Improving a minibinder against a carboxymuconolactone decarboxylase-like protein

The target is a protein containing a carboxymuconolactone decarboxylase-like domain. Its site is mostly helical, with loops at the edges, and mixes hydrophobic and charged side chains.

Target sequence: MTSVNLGEQHPSVYQNLMMLDAGVKAALETAGVDPLLVELVKIRVSQLNGCAFCLRLHTRAALAKGESADRLAVVAAWWESQYFSDKERAALALAEQVTALAVPDRRAWDDGSLTDVQVSAIGWLATVMNAWNRVAITSHYPVAP

The starting binder is a 79-residue helical miniprotein: DKEFIKEAKEFLEKVKEEAKEDLDAAELFNYLMKLVKYIKKLEKNGEDEELAKELEKAYKELYKKLDEETKELMKAFVQ

The two are predicted to dock like this:
Amino acid sequence: MTSVNLGEQHPSVYQNLMMLDAGVKAALETAGVDPLLVELVKIRVSQLNGCAFCLRLHTRAALAKGESADRLAVVAAWWESQYFSDKERAALALAEQVTALAVPDRRAWDDGSLTDVQVSAIGWLATVMNAWNRVAITSHYPVAP
Amino acid sequence: DKEFIKEAKEFLEKVKEEAKEDLDAAELFNYLMKLVKYIKKLEKNGEDEELAKELEKAYKELYKKLDEETKELMKAFVQ
């Protein structure tokens, strides 16, 4: 085998990531974050990190939940589109800040559209999604037709 | 080797008994990961084909209980 699968080599570490993911999912549900918005954040983070496996997975999940192809087509440039609500724009801006970490100016999402608990849940979502992207990319997860 | 095979048989019996319960996603994933480990080692060593088949059967039964997102993660885990 010419590639290393992180979960295969360290299954207990992978299991801990699954547990963290489950906790974040519960936090999002309790905070009342729309499941479609959850998928949009996952997709945007995956675009930024270039994770093809996660892009396909969450694009399919979003479509299955009723997301439109038009919205998915333009989410990579969400700031240029009228498709996204104030809540969605705040969540996407937060997800980009968590992912980039280039400048510690978090004010783009801080417009009152999200409650404190929603900001925290979405921040954790973006954090965990970044971890999943790195696991998938580093493990060379297949993305075959 | 005999100790590994005994361990795998004991785990298989545990899985069969626990599978009667309503398991959450983390429990299902943990059992599936351990089943894959035993199956791969038995196949690599060419040992106890019957046990490998029973472990694969248990894997398939638990795998069916996963949601689609978790199924994709499990497939990537066993590549």

In this design, helix 2 lies against the target's Pro11, Tyr14, Gln15 and Met18, while helix 4 reaches Phe53, Leu57, Trp132 and their neighbors. All structures and outcomes here are computed predictions, untested by experiment. Each candidate is compared with the parent sequence, the best design up to that point. Replacements are always in the binder.

1. What does Leu73Tyr do in helix 4? It is predicted to be highly advantageous, and the candidate becomes the parent sequence. Leucine rests against the target's Trp132 alone. Tyrosine also reaches Met18, Phe53 and Leu57, and its backbone hydrogen-bonds to target Tyr14. The larger ring probably fills a hydrophobic hollow that leucine leaves partly empty.

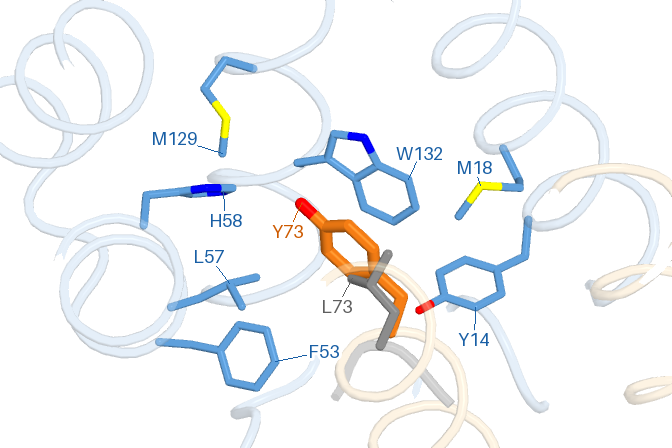
Leu73Tyr among target Tyr14, Met18, Phe53, Leu57 and Trp132, with the old side chain gray, the new one orange and target residues blue. In every panel, a dashed line is a polar contact in that particular model; the description keeps to bonds found in a majority of the models.

2. Does Lys44Arg, in helix 2, matter? The replacement is predicted to be harmless, but brings no gain and is not kept. Both side chains are positive, and neither makes lasting contact with the target.

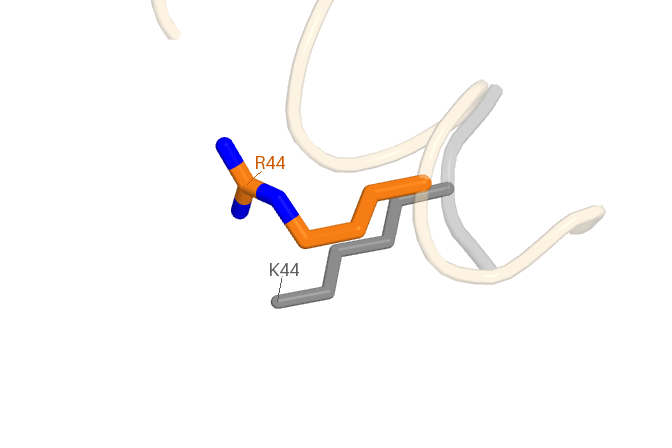
Lys44Arg, with no target residue near enough to draw.

3. How do Asn30Ala and Met33Thr in helix 2 fare alongside Ala76Gly in helix 4? The candidate is predicted to bind far worse. In the parent sequence, Asn30 meets target Gln15, Met33 lies on Tyr14 and Gln15, and Ala76 touches Tyr141 and hydrogen-bonds through its backbone to Asn5. Shrinking all three could weaken both helices' hold, but the candidate has no reliable placement on the target, and the blame cannot be divided.

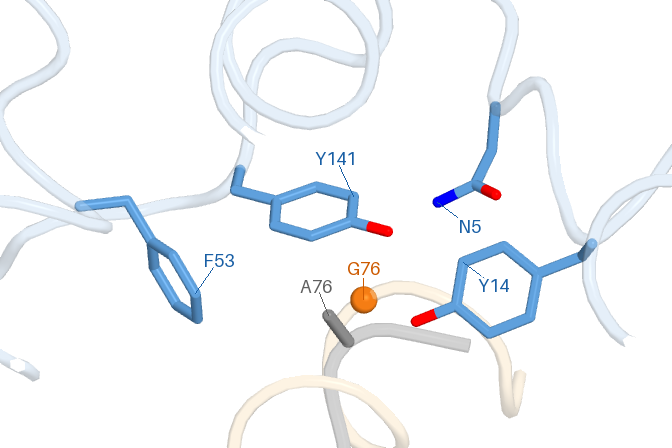
Ala76Gly beside target Asn5, Tyr14, Phe53 and Tyr141.

4. What follows from Glu69Leu, Glu72Gln and Phe77Ile, all in helix 4? Together they are predicted to be severely damaging. Glu69 forms salt bridges with target Lys25 and Lys42, Glu72 leans on Leu57, and Phe77 covers Gly7, Glu8, Pro11 and Tyr14. The new binding geometry is uncertain; lost charge pairing and the missing ring are both plausible causes.

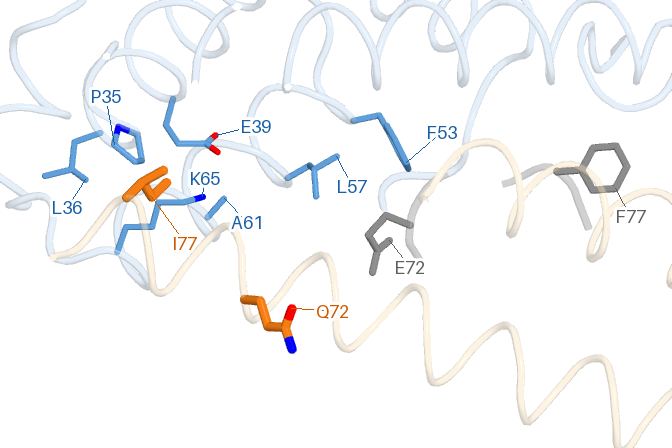
Phe77Ile and Glu72Gln overlaid on the earlier design's pose, with target Glu39, Phe53, Leu57 and Lys65.

5. What about Asn30Ala and Lys44Arg with Tyr63Leu in helix 3? This set is predicted to be helpful, and all three are carried forward. Ala30 gives up the backbone hydrogen bond to target Gln15 and only grazes it, while positions 44 and 63 stay clear of the target. The binder's Ala25 and Phe29 now reach target Met19, and Glu69 hydrogen-bonds to His58. The binder may settle slightly differently, though no single replacement can be credited.

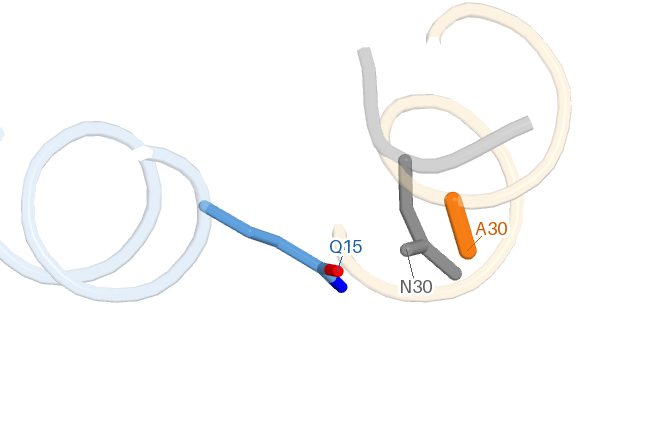
Asn30Ala next to target Gln15.

6. How does helix 2 respond to Ala25Leu, Leu28Ile and Lys37Val? The candidate is predicted to bind better and becomes the parent sequence. Leu25, like the alanine before it, touches target Met19, and may cover that greasy side chain more fully. Positions 28 and 37 have no stable target contacts. Tyr73 picks up packing against target Met18, while Glu69 loses its hydrogen bond to His58. The gain belongs to the group.

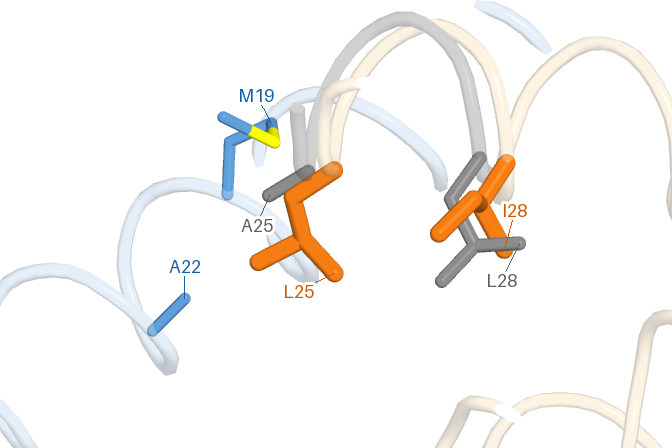
Ala25Leu and Leu28Ile near target Met19 and Ala22.

7. What is the effect of Ile5Val in helix 1, with Ala26Lys and Phe77Met? The combination is predicted to be harmful. Position 5 is off the interface. Lys26 keeps contact with target Met19 but lacks alanine's backbone hydrogen bond to Gln15. Met77 still reaches Gly7, Pro11 and Tyr14 and gains a backbone bond to Asn5, but no longer packs against Glu8. Either interface change could contribute.

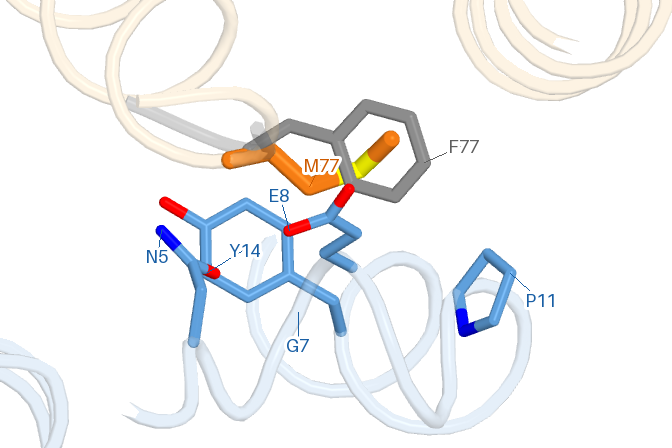
Phe77Met with target Asn5, Gly7, Glu8, Pro11 and Tyr14.

8. And Ala26Lys with Ala19Ser in helix 1 and Glu50Lys in helix 3? These are predicted to be tolerated, leaving the parent sequence in place. Here Lys26 preserves both the backbone bond to target Gln15 and the contact with Met19. Binder positions 19 and 50 do not engage the target.

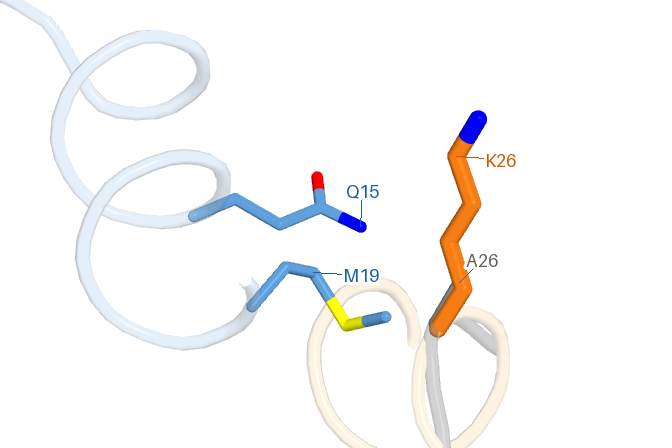
Ala26Lys beside target Gln15 and Met19.

9. What does Phe77Met do alone? Binding is predicted to be worse. Methionine retains target Gly7 and Tyr14 but loses the packing on Pro11 and Glu8, along with the bond to Glu8's backbone. A flexible chain seems to cover this patch less well than a flat ring, which could account for candidate 7 too.

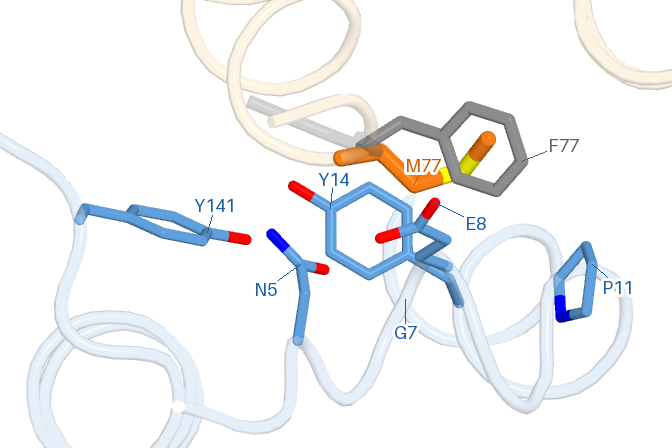
Phe77Met with target Gly7, Glu8, Pro11, Tyr14 and Tyr141.

10. How does Met33Thr fare by itself? It is predicted to be very harmful. Methionine stretches across target Pro11, Tyr14 and Gln15, whereas threonine merely brushes Pro11. The short, polar side chain apparently cannot span the gap, and may also have undermined candidate 3.

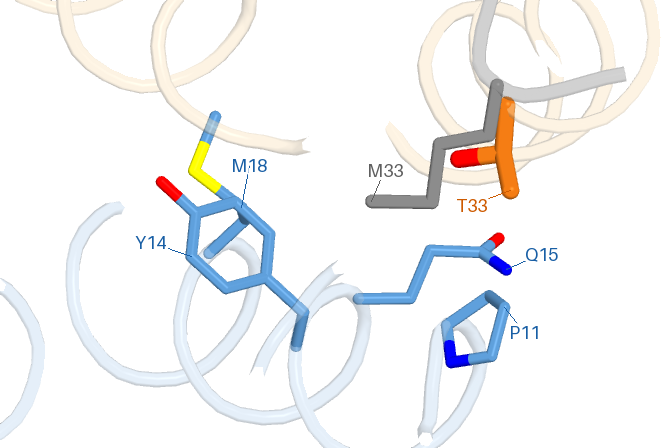
Met33Thr facing target Pro11, Tyr14, Gln15 and Met18.

11. Does Lys16Leu, in helix 1, change anything? Predicted binding stays about level, and the replacement is not adopted. Neither residue holds a contact with the target, so the added hydrophobicity has nothing there to work on.

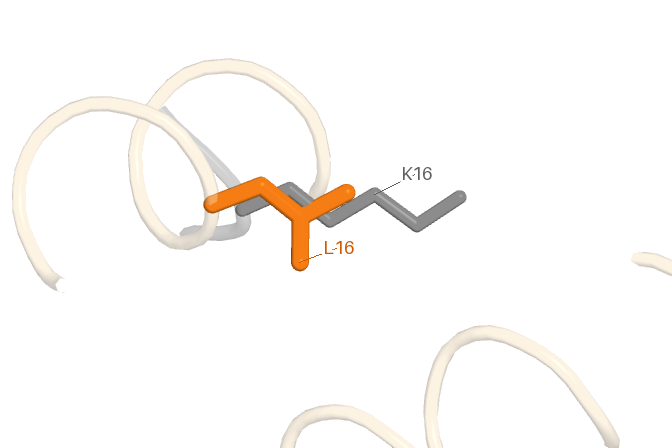
Lys16Leu, with no target residue within drawing range.

12. What comes of Phe29Tyr, Glu69Arg and Val78Ala? The trio is predicted to be badly damaging. In the parent sequence, Phe29 lies against target Gln15, Met18 and Met19, Glu69 pairs with Lys42 and Lys65, and Val78, in the tail, touches Glu8. Arginine might be repelled by those lysines despite the nearby target Glu39, but with several changes and no dependable model of the complex, that remains a guess.

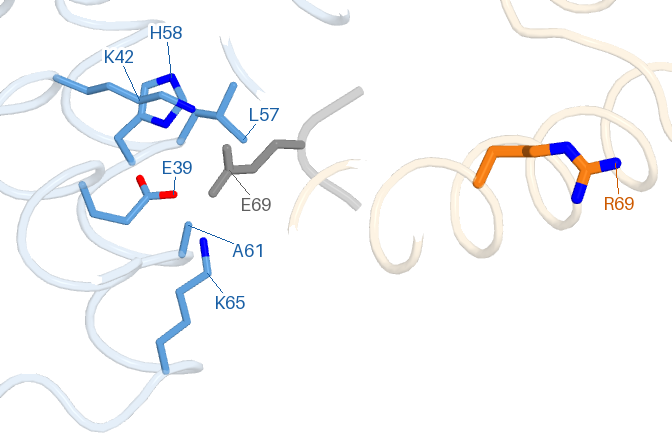
Glu69Arg overlaid on the earlier design's pose, among target Glu39, Lys42, His58 and Lys65.

13. What happens with only Ala26Lys? It is predicted to be harmless, without earning a place in the parent sequence. The hydrogen bond to target Gln15 comes from the backbone, which lysine supplies equally well, and the contact with Met19 persists.

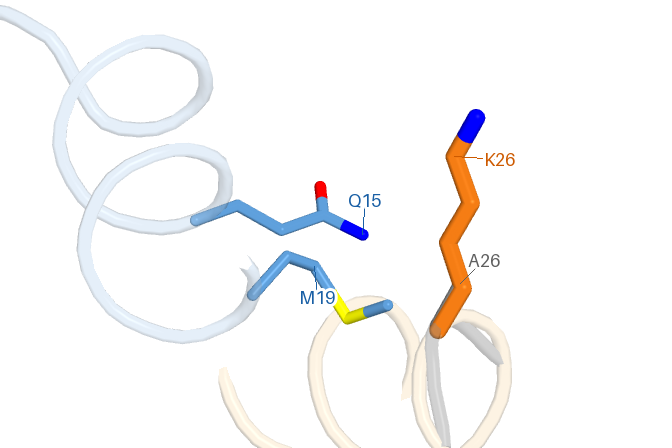
Ala26Lys with target Gln15 and Met19.

14. How do Glu69Gln, Tyr73Lys and Ala76Val affect helix 4? The candidate is predicted to bind much worse, and its position on the target is unresolved. By now Tyr73 nestles among target Met18, Phe53, Cys54, Leu57, His58 and Trp132, and hydrogen-bonds to His58. Lysine would bring charge into this largely hydrophobic pocket, glutamine cannot form Glu69's salt bridges, and valine might crowd target Tyr141. Their separate effects are unknown.

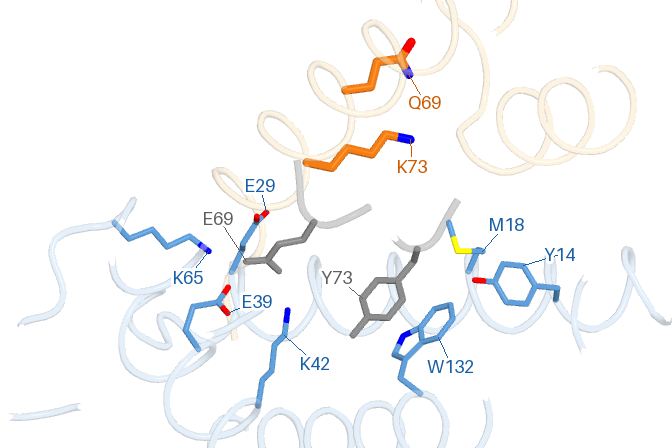
Tyr73Lys and Glu69Gln overlaid on the earlier design's pose, with target Tyr14, Met18, Lys42, Lys65 and Trp132.

15. What does Phe29Glu do in helix 2? A large loss of binding is predicted. Glutamate still touches target Gln15 and Met18 but loses Met19, and Tyr73 also slips off Met18. A carboxylate is probably a poor partner for these nonpolar methionines.

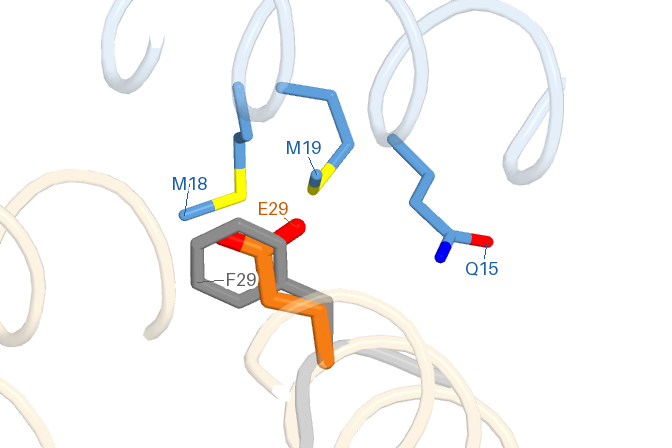
Phe29Glu against target Gln15, Met18 and Met19.

16. What about Phe29Tyr with Glu72Phe and, in the tail, Gln79Leu? These replacements are predicted to be strongly harmful. Each keeps its target partners: Gln15, Met18 and Met19 for position 29, Leu57 for 72, and Pro142 for 79. Those contacts do not explain the drop. Elsewhere, Glu69 loses its salt bridge to target Lys65 and nears the like-charged Asp21, and Tyr73 loses Met18, suggesting that the added bulk shifts the binder.

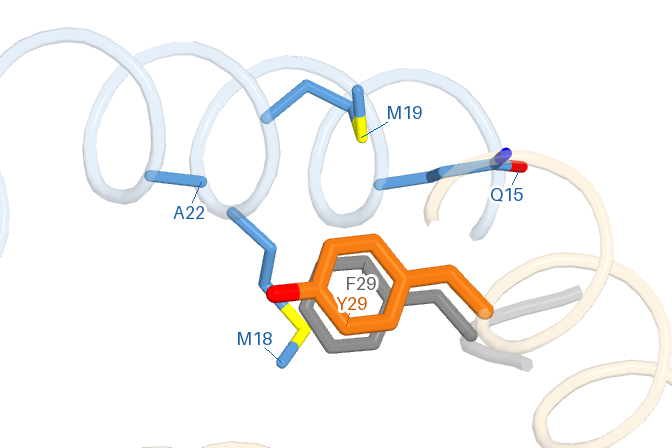
Phe29Tyr near target Gln15, Met18, Met19 and Ala22.

17. How does Phe77Leu compare? It is predicted to bind worse. Like methionine in candidate 9, leucine keeps target Gly7 and Tyr14 but gives up Pro11 and Glu8, including the backbone bond. Hydrophobicity alone seems insufficient without the ring's breadth.

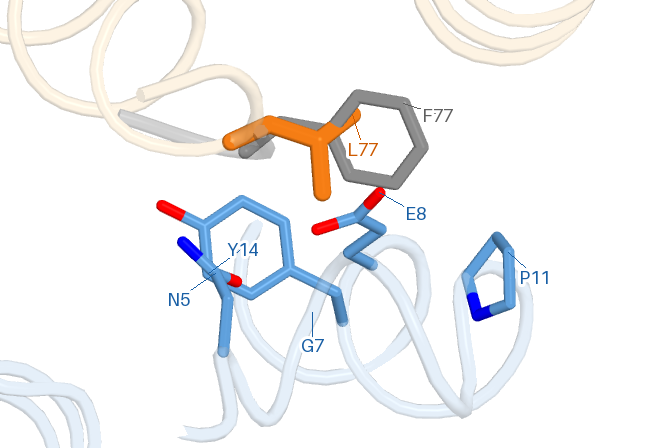
Phe77Leu with target Asn5, Gly7, Glu8, Pro11 and Tyr14.

The best design overall is candidate 6, which is predicted to bind far better than the start, with a confidently modelled interface. It carries Ala25Leu, Leu28Ile, Asn30Ala, Lys37Val, Lys44Arg, Tyr63Leu and Leu73Tyr.

Its sequence is: DKEFIKEAKEFLEKVKEEAKEDLDLAEIFAYLMKLVVYIKKLERNGEDEELAKELEKAYKELLKKLDEETKEYMKAFVQ

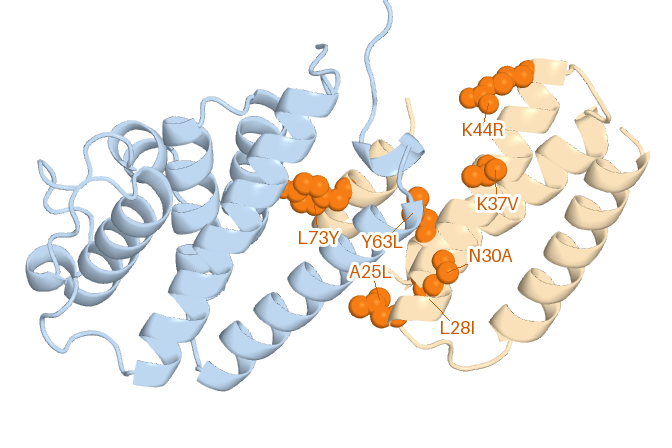
The final complex, with the target pale blue, the binder pale orange and side chains that differ from the start as orange spheres.

For this target, the predictions favor large, well-fitted side chains on helices 2 and 4. The clearest cases are tyrosine at 73 in the pocket lined by target Phe53, Leu57 and Trp132, phenylalanine at 77 over Gly7, Glu8 and Pro11, methionine at 33 across Pro11, Tyr14 and Gln15, and phenylalanine at 29 against Met18 and Met19. Glutamate at 69 near the target's lysines, alanine at 76 and leucine at 25 also appear suitable, though they were varied only in groups. Position 26 accepts alanine or lysine, and single replacements at 16 and 44 make little difference. The predictions argue against a negative charge at 29, a short polar side chain at 33, and methionine or leucine in place of the ring at 77.